Side-chain replacements in a minibinder against DNA-deoxyinosine glycosylase

The target is DNA-deoxyinosine glycosylase from Gammaproteobacteria.

Target sequence: MAKPRADTELTAFPPIVSATATVLILGSMPSAASLADYQYYAHPRNHFWIIMDRLFGADKELSYDARCRNLTMNHVALWDVIAQCKRRGSLDSSIIEESICVNDFNAFFKDHKAIHSVFFNGGKAEQVYRKYVLPTLSADIKPNYIKLPSTSPANATWSLADKLKAWQIVKRMSRASRAKG

Starting binder sequence: SRYQKMYDMAMKELKKLMKEKKATPKETAEAEKQLKEIIDAIANGEDVSNYAGMGDFYDVPFDKDSDDQLKDAMEYMAEEILVMVLIASAAEQQ

Here is the predicted structure of the unmutated complex.
Amino acid sequence: MAKPRADTELTAFPPIVSATATVLILGSMPSAASLADYQYYAHPRNHFWIIMDRLFGADKELSYDARCRNLTMNHVALWDVIAQCKRRGSLDSSIIEESICVNDFNAFFKDHKAIHSVFFNGGKAEQVYRKYVLPTLSADIKPNYIKLPSTSPANATWSLADKLKAWQIVKRMSRASRAKG
Amino acid sequence: SRYQKMYDMAMKELKKLMKEKKATPKETAEAEKQLKEIIDAIANGEDVSNYAGMGDFYDVPFDKDSDDQLKDAMEYMAEEILVMVLIASAAEQQ
Repeated sequence: MAKPRADTELTAFPPIVSATATVLILGSMPSAASLADYQYYAHPRNHFWIIMDRLFGADKELSYDARCRNLTMNHVALWDVIAQCKRRGSLDSSIIEESICVNDFNAFFKDHKAIHSVFFNGGKAEQVYRKYVLPTLSADIKPNYIKLPSTSPANATWSLADKLKAWQIVKRMSRASRAKG
Repeated sequence: SRYQKMYDMAMKELKKLMKEKKATPKETAEAEKQLKEIIDAIANGEDVSNYAGMGDFYDVPFDKDSDDQLKDAMEYMAEEILVMVLIASAAEQQ
């Protein structure tokens, strides 16, 4: 009898960011399509890139690399909360909660001090961040936190038009400097 | 029922995708098992957010008059299940 396979380890992506970033958009973990293609929000029905194109004036079918450069040129950083996790080997597609390893946000915010606002792309990202990141975050790291309706097709109750309306704040905040003390 | 409708939408897409991606019998069985487990969990009011494609399914109130967005969500779930099964299957080959 063959030995049971070990649980499948999933590794998320490095951040898309530049030195001028003022806002950070966080997902929870890349989708299966994104992992397969090694691109953020790769599924064609995910509204993320359509929304970014409309917010920041990308009027052409840009390559993935060009879209990422457009984000960073508009002071938007992109990342996920989970750095690594495992899925049960031969059982199911679910993430093993106990295996969740989150990214080092203390180091990230230290390296990108202009970031003043964090946008959660959906409630799962916010849930994981508040559970695993916030308790370990240095007390002096206090960005504004705003949850946005998920761009995922799994978000069965939000149309593209309604998502775009809610996501407008990303554009406004990306152009804003840190509030004066 | 609403859950039967969800299952039918997702299973129709899953079967289409399994043919297109030439899923093995083992991968097919695993994906179909997952689909049933997720729909059963939703029907029982359980948290499905750790399942593939379901992280944001409950992000907003689930109160829709239109089947189009539900169909999109169920087809997305089916694809995410299959792709994740294929990723896990490939990892077992190492």

Every structure and change in binding described here comes from computation rather than measurement.

The first trial is A52P, in a binder loop, and the predicted result is a gain in binding. Ala52 only grazes the target's Arg87 and Ser93, whereas proline rests against Ser93. Its ring also restricts the backbone, so the benefit may come from a steadier loop as well as a closer fit. This design becomes the running best.

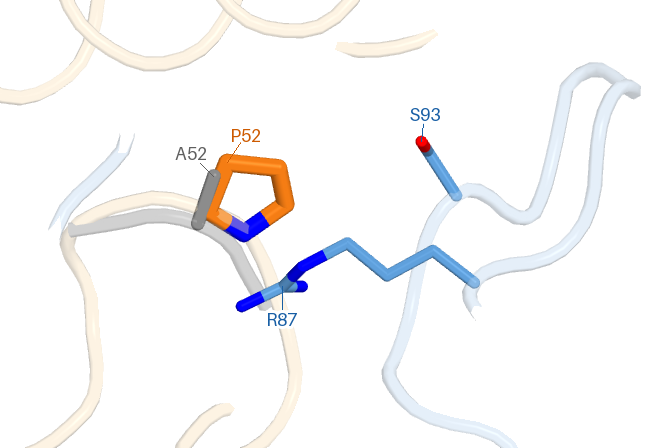
A52P beside target Arg87 and Ser93, with the old side chain in gray, the new one in orange and target residues in blue. In every panel, a dashed line is a polar contact in that particular model; the text goes by what most predictions agree on, which may be fewer bonds.

Relative to the running best, K33A in the binder's second helix makes the predicted interaction stronger. Lys33 lies against the target's Leu91, which alanine hardly reaches. Elsewhere, binder Pro52 gains contact with target Arg87, while binder Ala73 leaves target Ala154. Removing a long, charged side chain from beside a hydrophobic one may let the neighboring surfaces settle together. The replacement is kept.

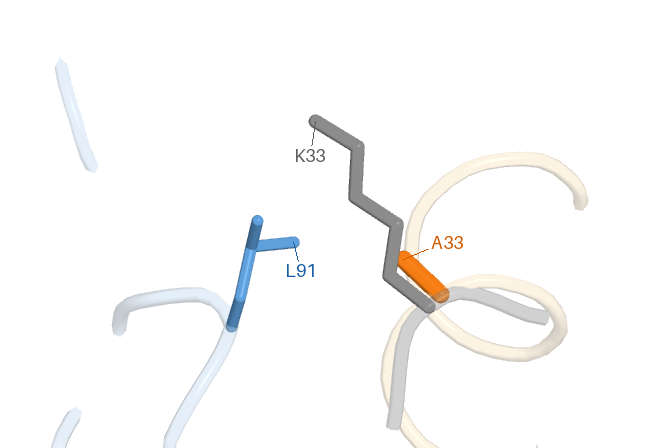
K33A beside target Leu91.

For M84E, in the binder's third helix, the computed outcome is much weaker binding. Met84 nestles among the target's Leu10, Ala32 and Arg87. Glutamate loses Leu10 but forms a salt bridge with Arg87, and another appears between binder Glu75 and target Arg45. These charge pairs probably cannot repay the cost of losing hydrophobic contact and stripping water from a carboxylate in a partly nonpolar site. Met84 stays.

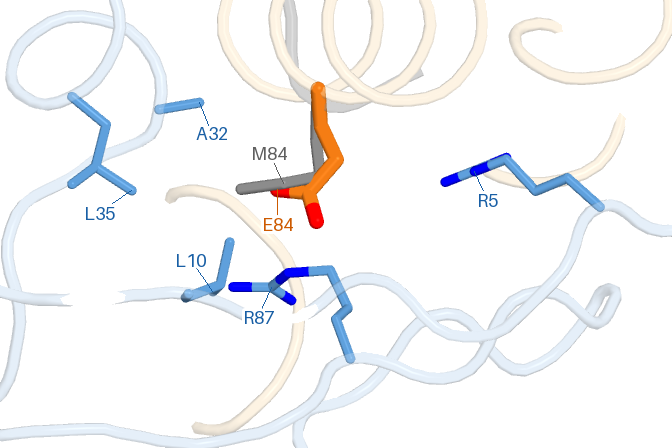
M84E among target Arg5, Leu10, Ala32, Leu35 and Arg87.

The binder bearing S89E, farther along the third helix, is predicted to hold the target about as well as the running best. Serine scarcely reaches the target's Arg5, while glutamate makes a salt bridge with it, and binder Ala88 now touches it too. Charged groups give up favorable interactions with water when they pair, which may be why the bridge brings no net benefit. The replacement is not kept.

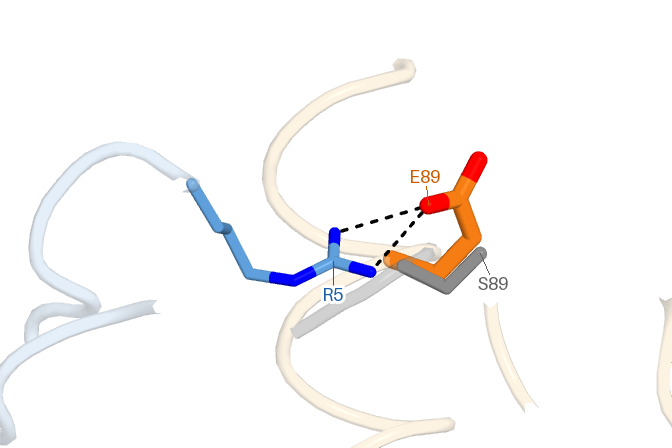
S89E beside target Arg5.

The next trial is Q34I, in the second helix, and predicted binding remains essentially unchanged. Gln34 touches the target's Leu91 and Ser93 and hydrogen bonds to the serine. Isoleucine cannot make that bond and lies against target Asp92 and Ser93. Either the hydrogen bond is worth little or the new packing offsets its loss. The running best retains Gln34.

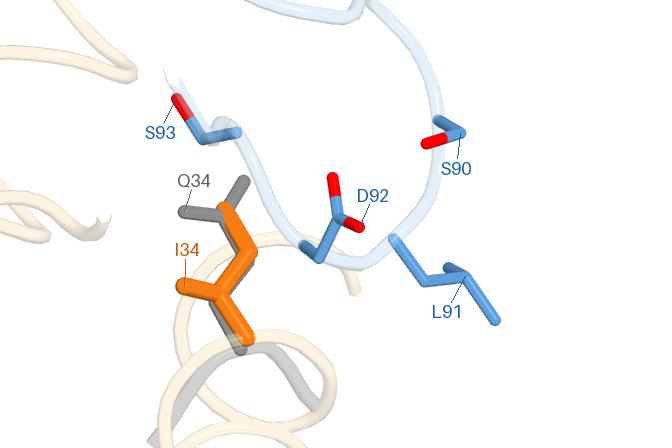
Q34I with target Ser90, Leu91, Asp92 and Ser93.

With P52E, the predicted affinity of the binder for the target falls sharply. The loop proline sits against the target's Arg87 and Ser93. Glutamate gives up Ser93 but forms a salt bridge with Arg87 and a hydrogen bond to the backbone of target Ala32. Those additions look favorable, so the contacts alone do not explain the loss. Taken together, alanine, proline and glutamate suggest that this position prefers a compact, uncharged residue, ideally one that stiffens the loop. Pro52 stays.

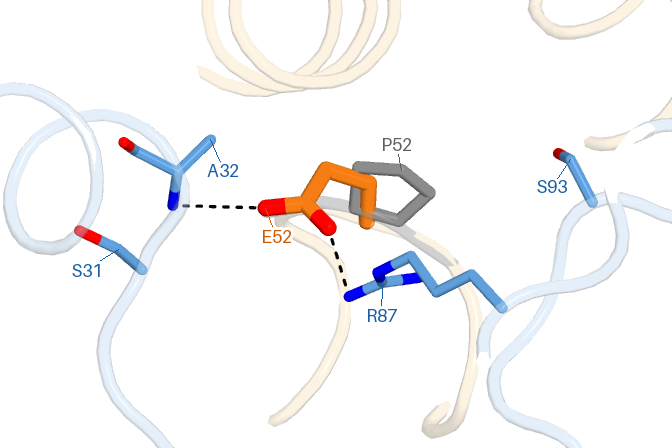
P52E with target Ser31, Ala32, Arg87 and Ser93.

The prediction for V60Y, another loop replacement, is no appreciable change in binding. Valine only skims the target's Thr157, and the larger tyrosine makes fuller contact with it. Laying an aromatic ring against one small polar residue may bury too little hydrophobic surface to matter. Val60 is retained.

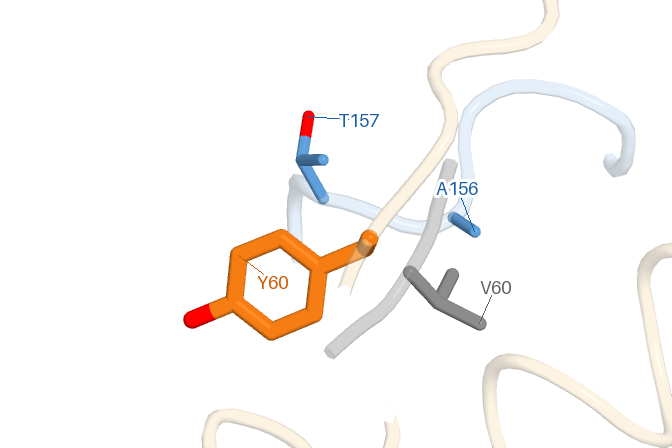
V60Y beside target Ala156 and Thr157.

Compared with the running best, G55A makes the modelled interaction far stronger. This loop glycine has little contact with the target's Lys124, while the alanine methyl group presses against it. The surrounding loop also adjusts: binder Pro52 meets target Ser94 and Ile95, and binder Asp56 hydrogen bonds to target Ser152, although binder Asn50 loses contacts with target Arg87, Ile95 and Glu97. Glycine allows unusual backbone freedom, so the gain could reflect a better-ordered loop, the new packing, or both. G55A joins A52P and K33A in the running best.

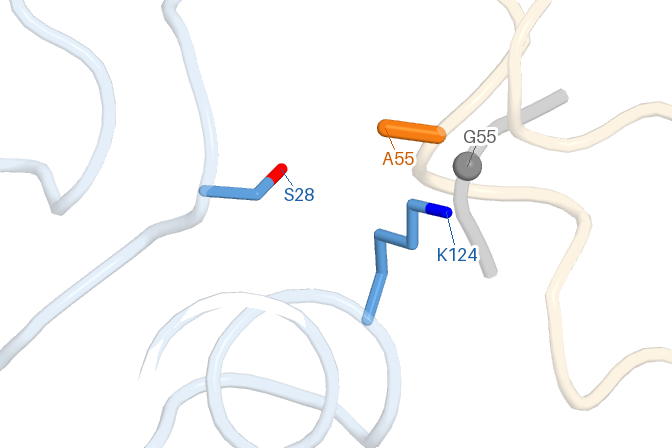
G55A with target Ser28 and Lys124.

Computed binding for D72I, in the third helix, is about the same. Asp72 takes part in a backbone hydrogen bond with the target's Arg45, whereas isoleucine leans on target Ala156. The binder's Gln34 and Tyr51 also pick up contact with target Ser93. A polar interaction seems to be traded for packing of similar worth, and Asp72 stays.

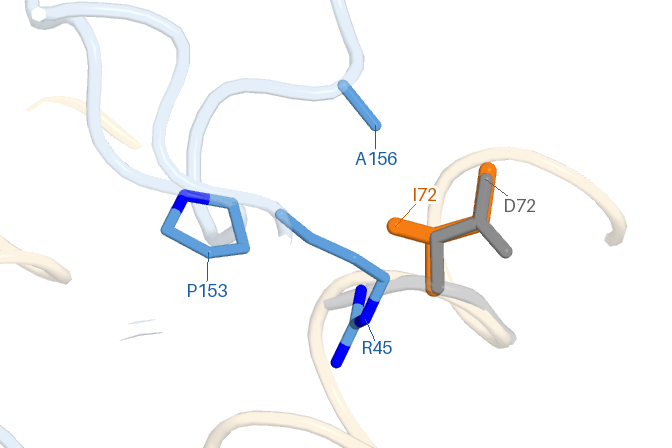
D72I with target Arg45, Pro153 and Ala156.

The binder bearing Y76H, one turn along the same helix, is expected to stick to the target far less well than the running best. Both rings contact the target's His43, Pro153 and Ala154, so a change of partners does not explain the loss. The smaller, more polar histidine plausibly covers the proline and alanine less effectively. More distant changes may contribute, since binder Glu30 loses its salt bridge to target Arg5 and binder Pro52 leaves target Ile95. Tyr76 is retained.

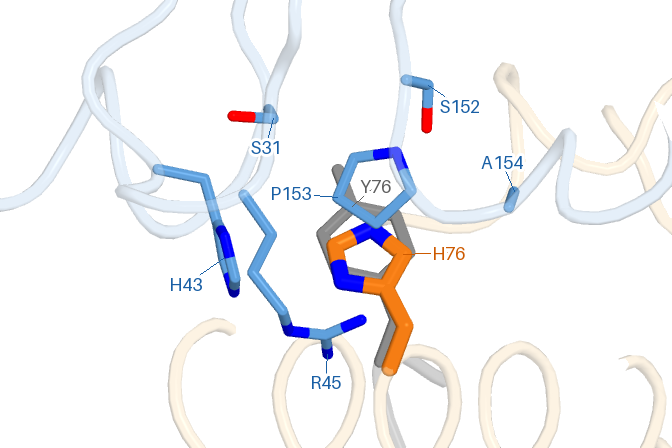
Y76H among target Ser31, His43, Arg45, Ser152, Pro153 and Ala154.

In the trial of E92D, near the end of the third helix, predicted binding holds steady. Glu92 lies against the target's Arg5, forms a salt bridge with it and hydrogen bonds to the backbone of target Ala6. The shorter aspartate preserves both interactions with Arg5 but loses the backbone bond, which therefore appears dispensable. The replacement is not carried forward.

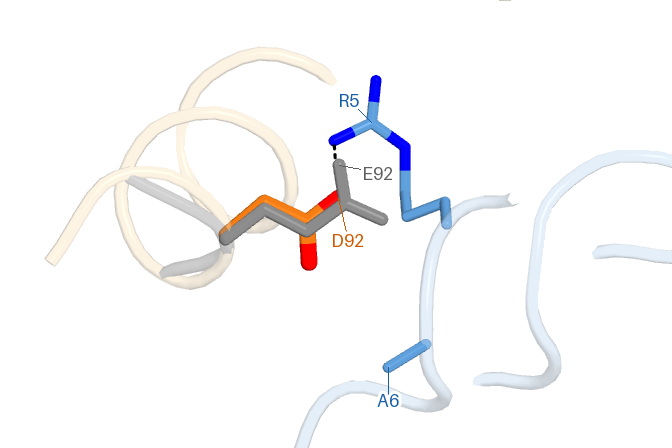
E92D beside target Arg5 and Ala6.

With A88L, also in the third helix, the computed affinity stays about where it is. Alanine and leucine both touch the target's Thr8 and Arg87. Binder Ile87 gains contact with target Ala32 and Ala36, but binder Ala73 parts from target Ala154 and binder Glu92 loses its bond to target Ala6. The site apparently has room for extra bulk without rewarding it, and Ala88 stays.

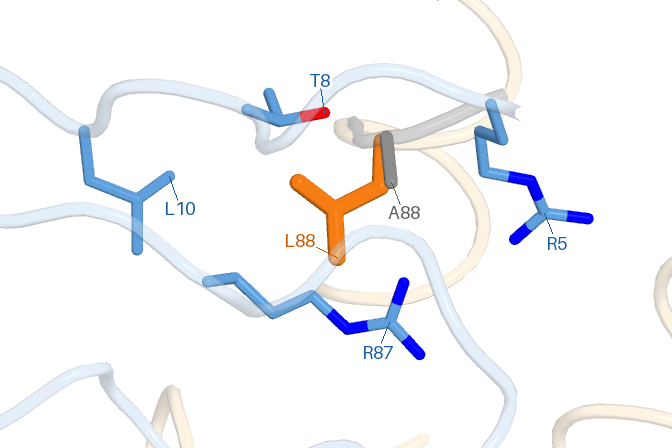
A88L with target Arg5, Thr8, Leu10 and Arg87.

The predicted verdict on A55S is no real change in binding. Serine gives up alanine's contact with the target's Lys124 and hydrogen bonds to target Ser28 instead. The two residues perform alike with different partners, while alanine does far better than glycine. This suggests that having a small side chain to restrain the loop matters more than the particular contact it makes. Ala55 remains.

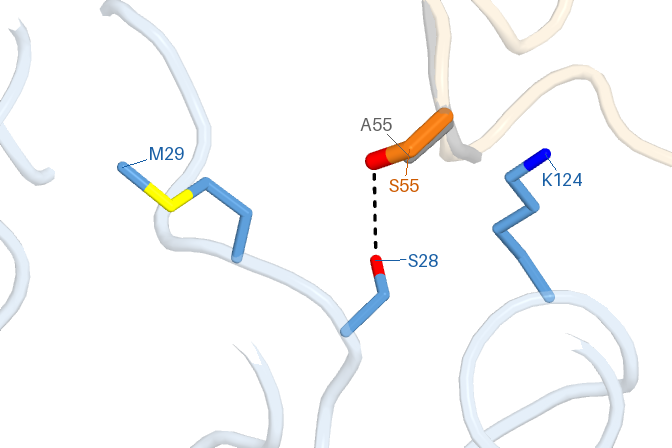
A55S with target Ser28, Met29 and Lys124.

Relative to the running best, E79T in the third helix makes the predicted interaction neither clearly stronger nor weaker. Glu79 hydrogen bonds to the target's His43, which the shorter threonine only brushes. Neither that bond nor the negative charge seems to contribute much, perhaps because water can satisfy the histidine equally well. Glu79 is retained.

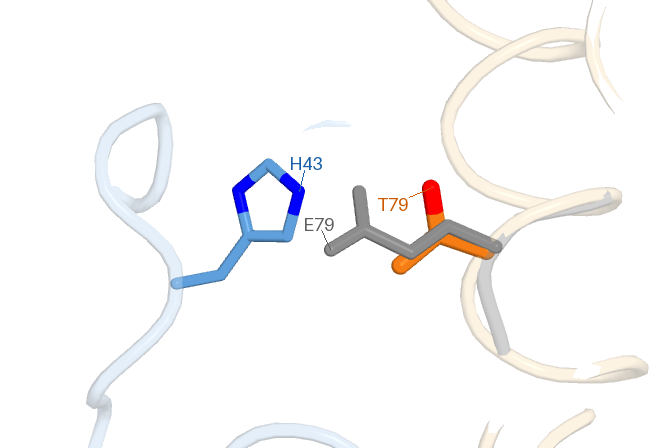
E79T beside target His43.

For E79V, computed binding is essentially unaltered. Valine likewise loses the hydrogen bond and hardly reaches the target's His43. Salt bridges appear between binder Glu30 and target Arg87 and between binder Asp72 and target Arg45, while binder Gln69 loses its bond to the backbone of target Ala156. Some compensation is possible, but similar outcomes for charged, polar and nonpolar residues point to a tolerant position. The running best is unchanged.

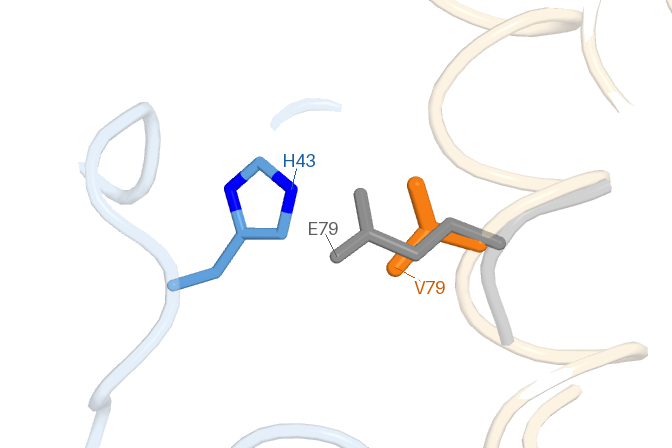
E79V beside target His43.

The best design overall carries K33A, A52P and G55A. It is predicted to bind far better than the starting design, and its interface is modelled with confidence.

Final binder sequence: SRYQKMYDMAMKELKKLMKEKKATPKETAEAEAQLKEIIDAIANGEDVSNYPGMADFYDVPFDKDSDDQLKDAMEYMAEEILVMVLIASAAEQQ

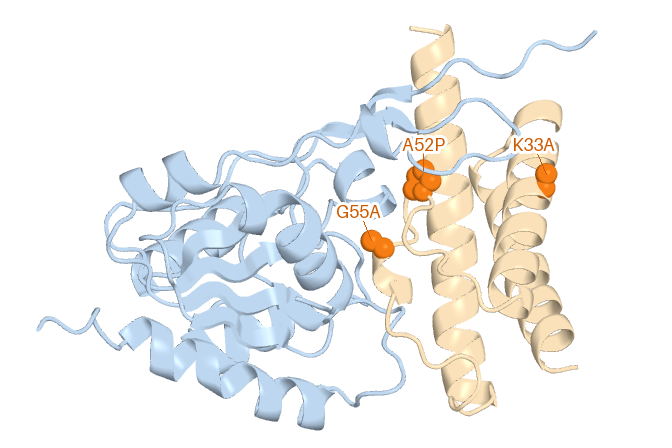
The whole final complex, with the target in pale blue, the binder in pale orange and the side chains that differ from the start as orange spheres.

Against this target, the predictions favor a binder loop with compact, uncharged residues that limit its flexibility. Proline suits binder position 52, against target Arg87, Ser94 and Ile95, and alanine or serine suits position 55, near target Lys124 and Ser28. In the second helix, alanine is preferred to lysine at position 33, beside target Leu91.

In the binder's third helix, the predictions favor a large aromatic side chain at position 76, where tyrosine covers target His43, Pro153 and Ala154, and a hydrophobic one at position 84, where methionine meets target Leu10 and Ala32. Binder Glu80 also hydrogen bonds to the backbone of target Ala32 and Ala33, though no trial tests its importance. Binder positions 34, 60, 72, 79, 88, 89 and 92 accept the replacements tried without a predicted gain.

The predictions argue against glycine at binder position 55, histidine at 76 and glutamate at 52 or 84. In particular, a salt bridge to the target's Arg87 appears to be a poor exchange for a well-fitted nonpolar side chain.